Interviewer: The target is a DUF3800 domain-containing protein from Actinomycetota: MKRLPFTDAFVDESIRGQRYLMACVLVRAHELPTLRSELAELPGPKSSRVHFNAELDGRRAQLLQNFASWPIESFVVMCRRRHGVTEFEARARCLGHIVSALQGRSVERLVIESRQDDLDDERTIRRHRRPEPRLVFEHRRGADEPLLWIADGVAWAAGAGPRWSEHLGDRLAGIVEA

The starting minibinder is: DDDDFDDDSRRVRYFSLDDLSEAKLEKIVRLRLRRRRRRGSGGGDDSSLFALLAFLSFLLDILRAQQQ

Co-folded model of the target and the binder:
Amino acid sequence: MKRLPFTDAFVDESIRGQRYLMACVLVRAHELPTLRSELAELPGPKSSRVHFNAELDGRRAQLLQNFASWPIESFVVMCRRRHGVTEFEARARCLGHIVSALQGRSVERLVIESRQDDLDDERTIRRHRRPEPRLVFEHRRGADEPLLWIADGVAWAAGAGPRWSEHLGDRLAGIVEA
Amino acid sequence: DDDDFDDDSRRVRYFSLDDLSEAKLEKIVRLRLRRRRRRGSGGGDDSSLFALLAFLSFLLDILRAQQQ
Repeated sequence: MKRLPFTDAFVDESIRGQRYLMACVLVRAHELPTLRSELAELPGPKSSRVHFNAELDGRRAQLLQNFASWPIESFVVMCRRRHGVTEFEARARCLGHIVSALQGRSVERLVIESRQDDLDDERTIRRHRRPEPRLVFEHRRGADEPLLWIADGVAWAAGAGPRWSEHLGDRLAGIVEA
Repeated sequence: DDDDFDDDSRRVRYFSLDDLSEAKLEKIVRLRLRRRRRRGSGGGDDSSLFALLAFLSFLLDILRAQQQ
């Protein structure tokens, strides 16, 4: 069976004490508009986005079950911060592996939530990115890109443990400790 | 780290690069292909299976690069 390739990746992190987790969510280009439309209906009346740290457990479970029904793929890279490893170094390690995974799959675009450390991300990506296959990247604000809310939820669930990450079913391919 | 031990008892969905081997990955692939055959072509969503196999292939590439 032949399917269209995944073309876009959406990335967010979760920090759990010494564990630095980065989730990567893959989407096919033709599915982007439908997923954005469905995601845009999810925030509550006083919110411009979904953010899993701010949700109650019942809603978290329902959101993850919704994600599990969607045509996405996801995986998580985690780095344990042992003695001497900074958050910057942990993030760079996770992001470097994500870049390698994306180029190995010929994904075309990487979207990361914009933060104070966007320039550090740029340096990390440029250090690890091969010239081919082409991978472009951009930073977007969370409120402006609803697909980042899926990455937020996947990272949260992976960090929270198996009882939460199991809601994602086969849409979470795995968690790799780097 | 006692927390690592509990995480390491998780099934096929958790992979530590320090503990991963080609033999372990090959076993995971075999088990997933067996489940697919038992369910038939429509069972278990083929796109989820391909996503997992692609991720395992990525892990294999990392392991082989580390042996260089």

Designer: Every structure and binding outcome we discuss is computed rather than measured.

Interviewer: Would A54R make the binder hold the target any differently?

Designer: Yes, it is predicted to bind far more strongly. Alanine 54, in the binder's third helix, only grazes target R105. Arginine packs against that residue and forms a salt bridge with target E73, which probably outweighs the cost of bringing two positive charges together. This mutant becomes the working design.

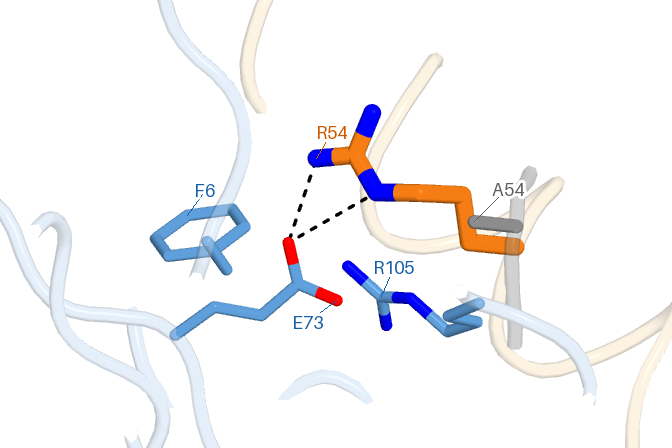
A54R is shown near target F6, E73 and R105, with the old side chain gray, the new one orange and target residues blue. Each close-up shows one of several predicted models, with close polar atoms joined by dashes; the text counts only contacts that most of the models share.

Interviewer: I'm deciding whether to order a mutant adding L52W and F58L. Does it bind better or worse?

Designer: Worse; predicted binding drops. Both sit in the third helix. L52 brushes target A173, while tryptophan finds no lasting partner. F58 lies against target F75, V77, H97 and A101; leucine keeps only F75 and adds V176. Binder F55 also loses target F75, although binder R13 gains hydrogen bonds to the target backbone. Neither mutation can be blamed alone, and neither is kept.

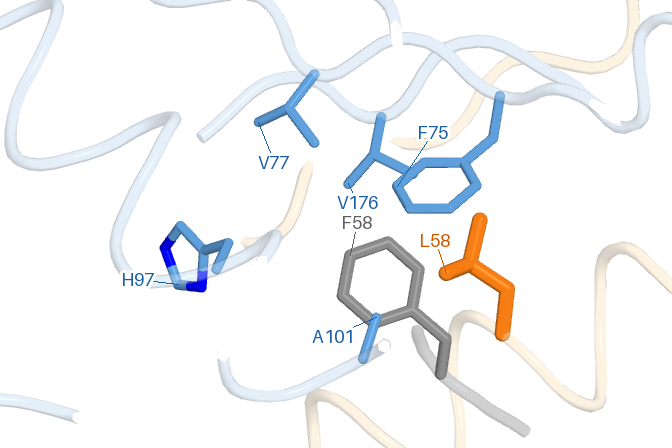
F58L is shown with target F75, V77, H97, A101 and V176.

Interviewer: Is the working design improved by F58I?

Designer: It appears so in the predictions. Isoleucine keeps target F75 and trades V77, H97 and A101 for R105. The binder shifts, bringing its L17 against target H97 and its S47 and A51 to target D170, while its R54 no longer holds its charge close to target R105. Removing the ring may let the helix settle more comfortably. F58I carries forward.

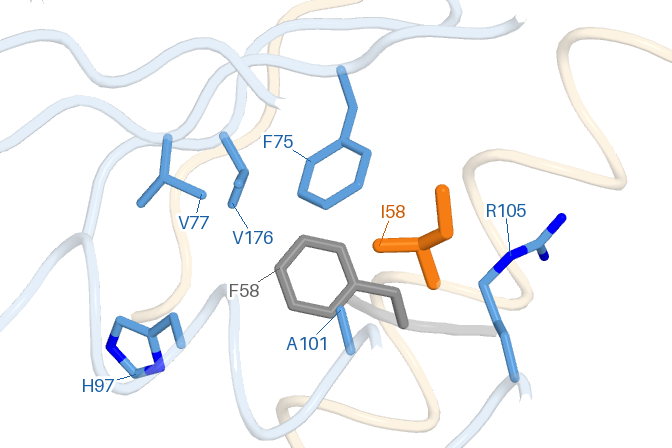
F58I is shown with target F75, V77, H97, A101, R105 and V176.

Interviewer: Would Y14I with L17W hurt the binder's grip?

Designer: Yes, it is expected to weaken greatly. Y14, on the binder's first strand, rests against target M78, I175 and E177 and hydrogen bonds to E177. L17, in the following loop, contacts target H97, V176 and A178 and pairs its backbone with E177. The mutant cannot be placed reliably, so its contacts are unknown. Isoleucine lacks tyrosine's ring and hydroxyl, and tryptophan may be too bulky, but either could be responsible. Both are dropped.

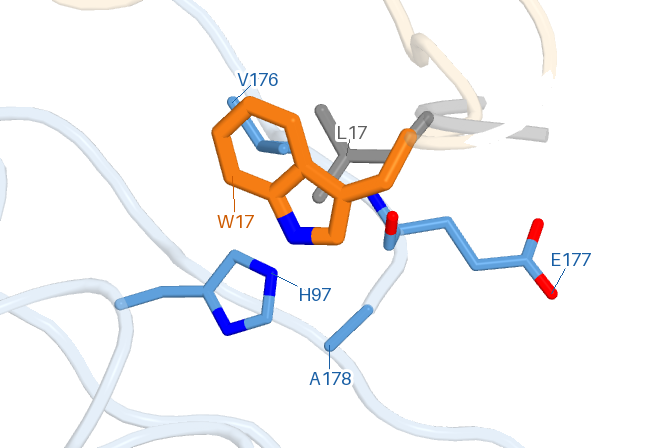
L17W is shown with target H97, V176, E177 and A178.

Interviewer: If we introduce S16K and D61H, should we expect improvement?

Designer: Yes, improvement is expected. On the first strand, serine 16 hardly reaches target E177, whereas the longer lysine lies against it, with a suitably opposite charge. In the third helix, D61 touches target G104; histidine keeps that contact, hydrogen bonds to the G104 backbone and reaches target R105, which binder I58 lets go. Either mutation could supply the gain, and both join the working design.

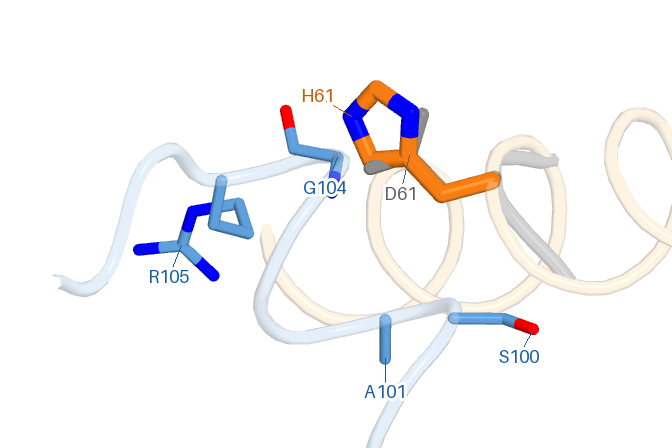
D61H is shown with target S100, A101, G104 and R105.

Interviewer: Would I62F change how well it binds?

Designer: Yes, modelled binding is far weaker. I62, in the third helix, sits against target H97 and A101. Phenylalanine adds target F75, V77 and V176, but other contacts suffer: binder L17 loses target H97, and binder R13 and S47 lose their salt bridge and hydrogen bond to target D170. The ring seems to win local packing at the expense of the overall fit. Isoleucine stays.

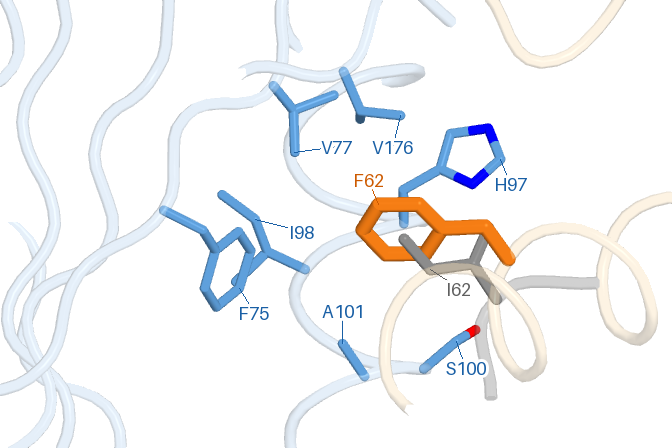
I62F is shown with target F75, V77, H97, A101 and V176.

Interviewer: Suppose I order S47R with A51T. Is that better or worse than the working design?

Designer: Neither; it is predicted to be about the same. Both are in the third helix. S47 hydrogen bonds to target D170, while arginine only skims it despite the opposite charge. Threonine keeps alanine's contact with D170 and adds target A173, and binder R13 loses its salt bridge to D170. Gains and losses may cancel. The working design is unchanged.

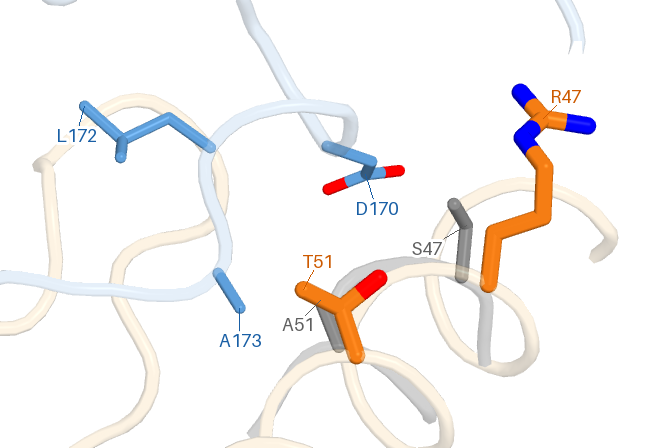
S47R and A51T are shown with target D170, L172 and A173.

Interviewer: Is the binder improved by R54F together with I58A?

Designer: The predictions suggest so. R54 gives up its salt bridge with target E73, but phenylalanine spreads across target F6, L26, E73, S74, F75, R105 and A173, a partly hydrophobic patch that plausibly suits a ring. Alanine 58 touches target F75, as isoleucine does. Binder V12, F50 and A51 also gain contacts with target G174, E73 and A173, respectively. This mutant alone cannot divide the credit, and both mutations carry forward.

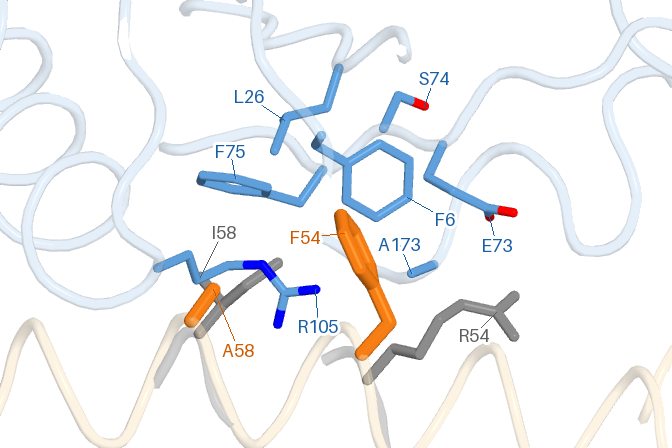
R54F and I58A are shown with target F6, L26, E73, S74, F75, R105 and A173.

Interviewer: Would R10G loosen its hold?

Designer: No, predicted binding holds steady. R10, in a binder loop, has only a glancing contact with target E166, and glycine makes no consistent one. There seems little to lose here. The working design keeps arginine.

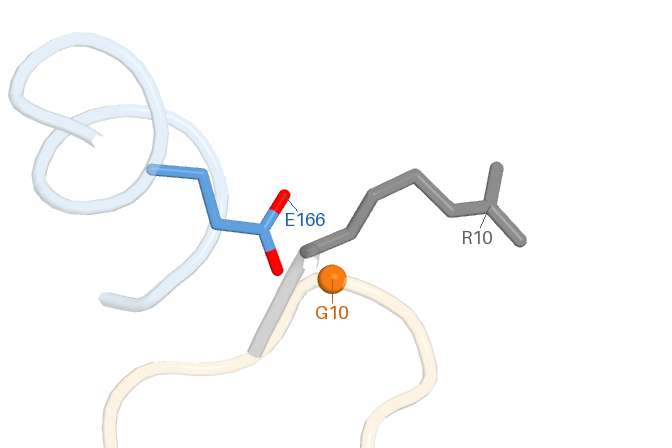
R10G is shown with target E166.

Interviewer: Should we expect a gain from L33V and A51T?

Designer: No, expect a decline. Position 33, in the second helix, has no stable target contact as leucine or valine. Threonine 51 touches target D170 and A173, just as alanine does, but binder S47 and S48 lose their hydrogen bonds to D170, and binder F50 leaves target E73. The branched threonine may displace this end of the helix, though L33V could also act within the binder's fold. Neither is kept.

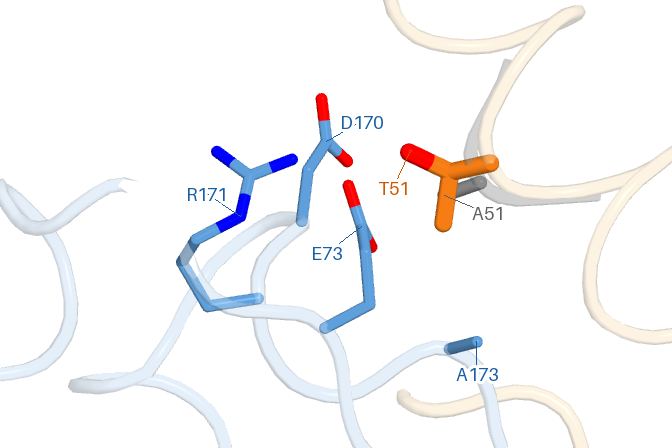
A51T is shown with target E73, D170, R171 and A173.

Interviewer: Would F54R by itself make any difference to binding?

Designer: Yes, it is computed to be weaker. Arginine restores the salt bridge with target E73 and still touches F6 and R105, but gives up target L26, S74, F75 and A173 and puts its charge near target R28 and R105. The binder's hydrogen bonds to target D170 go too. With A58 held constant, this isolates position 54 and suggests that broad packing is worth more than the salt bridge. F54 stays.

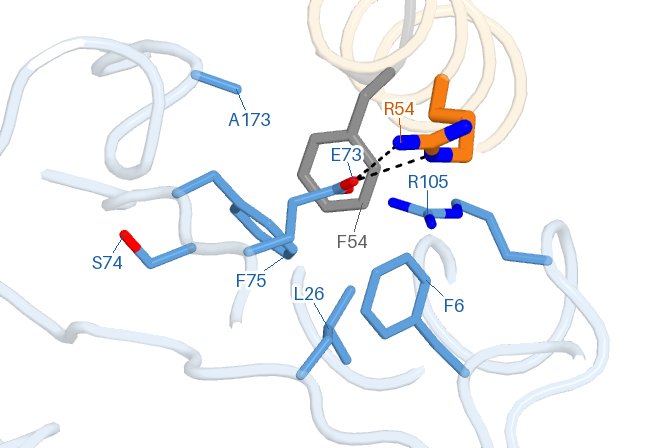
F54R is shown with target F6, L26, E73, S74, F75, R105 and A173.

Interviewer: If I order A51T alone, does it bind better or worse?

Designer: Worse, according to the prediction. Threonine again keeps alanine's contacts with target D170 and A173, and again binder S47 and S48 lose their hydrogen bonds to D170. So the decline does not require L33V. Space here is probably tight in the current design. The neutral result alongside S47R comes from an earlier design in which A51 does not yet pack against target A173, perhaps leaving more room. Alanine stays.

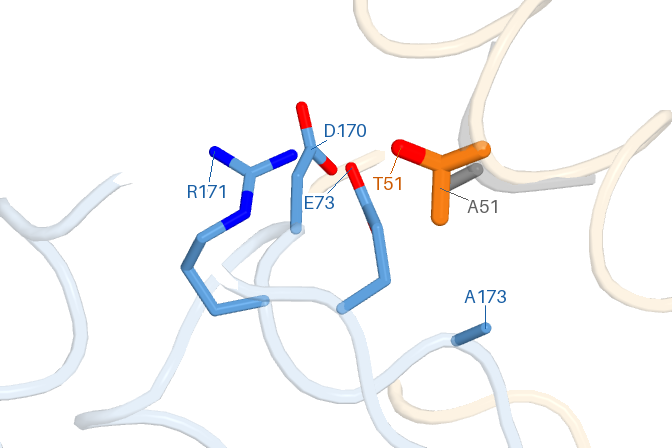
A51T is shown beside target E73, D170, R171 and A173.

Interviewer: Does A58I improve the binder?

Designer: It appears not; predicted binding is essentially unchanged. Isoleucine adds target A101 and R105 to alanine's contact with F75, while binder A51 loses target A173 and binder F54 loses target S74. Either residue seems acceptable, which points to R54F as the source of the earlier paired gain. The working design keeps A58.

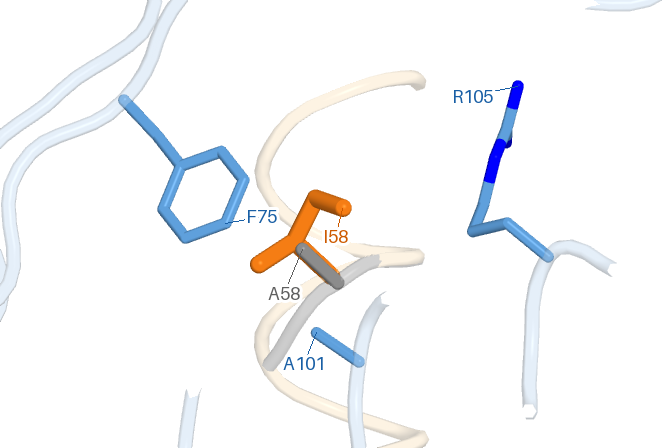
A58I is shown with target F75, A101 and R105.

Interviewer: Would H61A hurt the grip?

Designer: No, binding is expected to hold. Histidine packs against target G104 and hydrogen bonds to its backbone, whereas alanine only brushes target S100, A101 and G104. The contacts don't explain why that loss costs so little, and it cautions against crediting D61H for the gain it shares with S16K. H61 remains.

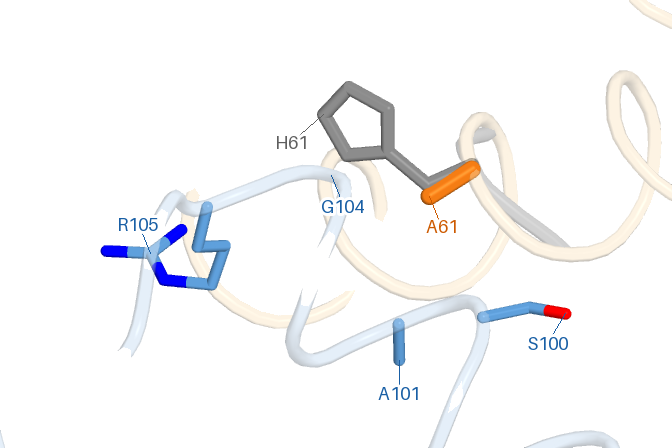
H61A is shown with target S100, A101, G104 and R105.

Interviewer: If we introduce F50Y and A65P, should the binder improve?

Designer: No, expect a steep decline. Both lie in the third helix. F50 rests against target E73, while tyrosine only grazes target R3. A65 lightly touches target S100, and proline has no steady partner. Binder S47 moves its hydrogen bond from target D170 to R171, and binder A51 loses target D170 and A173. Proline lacks the backbone hydrogen that helical bonding needs and may distort the helix, but its effect cannot be separated from tyrosine's. Neither is kept.

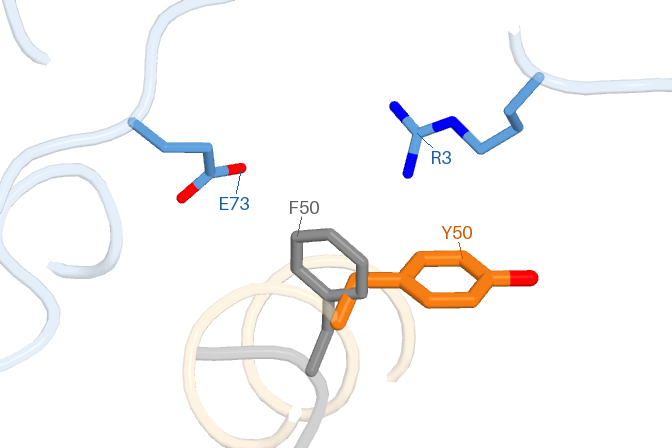
F50Y is shown with target R3 and E73.

Interviewer: Which design comes out best overall?

Designer: The one carrying S16K, A54F, F58A and D61H, which is predicted to bind far better than the start, with a confidently modelled interface. Its sequence is: DDDDFDDDSRRVRYFKLDDLSEAKLEKIVRLRLRRRRRRGSGGGDDSSLFALLFFLSALLHILRAQQQ

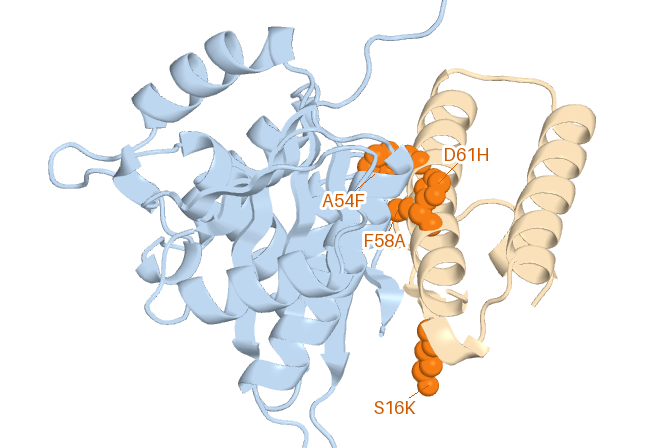
The whole final complex is shown with the target pale blue, the binder pale orange and the side chains that differ from the start as orange spheres.

Interviewer: What does this target want from a binder?

Designer: The predictions favor a strand and a helix working together. Binder R13, F15 and L17 pair their backbones with target I175 and E177, while Y14 supplies a ring and a hydrogen bond and L17 supplies aliphatic packing. Along the third helix, F55, L59 and I62 cover hydrophobic surface around target F75, A101 and V176. Position 54 offers the clearest gain: arginine beats alanine, and phenylalanine, reaching target F6, L26 and F75, beats arginine.

Nearby, the predictions favor modest side chains: alanine at 51, with S47 and S48 hydrogen bonding to target D170, alanine or isoleucine at 58, and isoleucine at 62. Binder positions 10 and 61 tolerate losing their larger side chains. They disfavor phenylalanine at 58 or 62, threonine at 51 in the final design, and the pairs L52W with F58L, Y14I with L17W, and F50Y with A65P. Extra contacts at one position seem to help only when the rest of the interface stays well seated.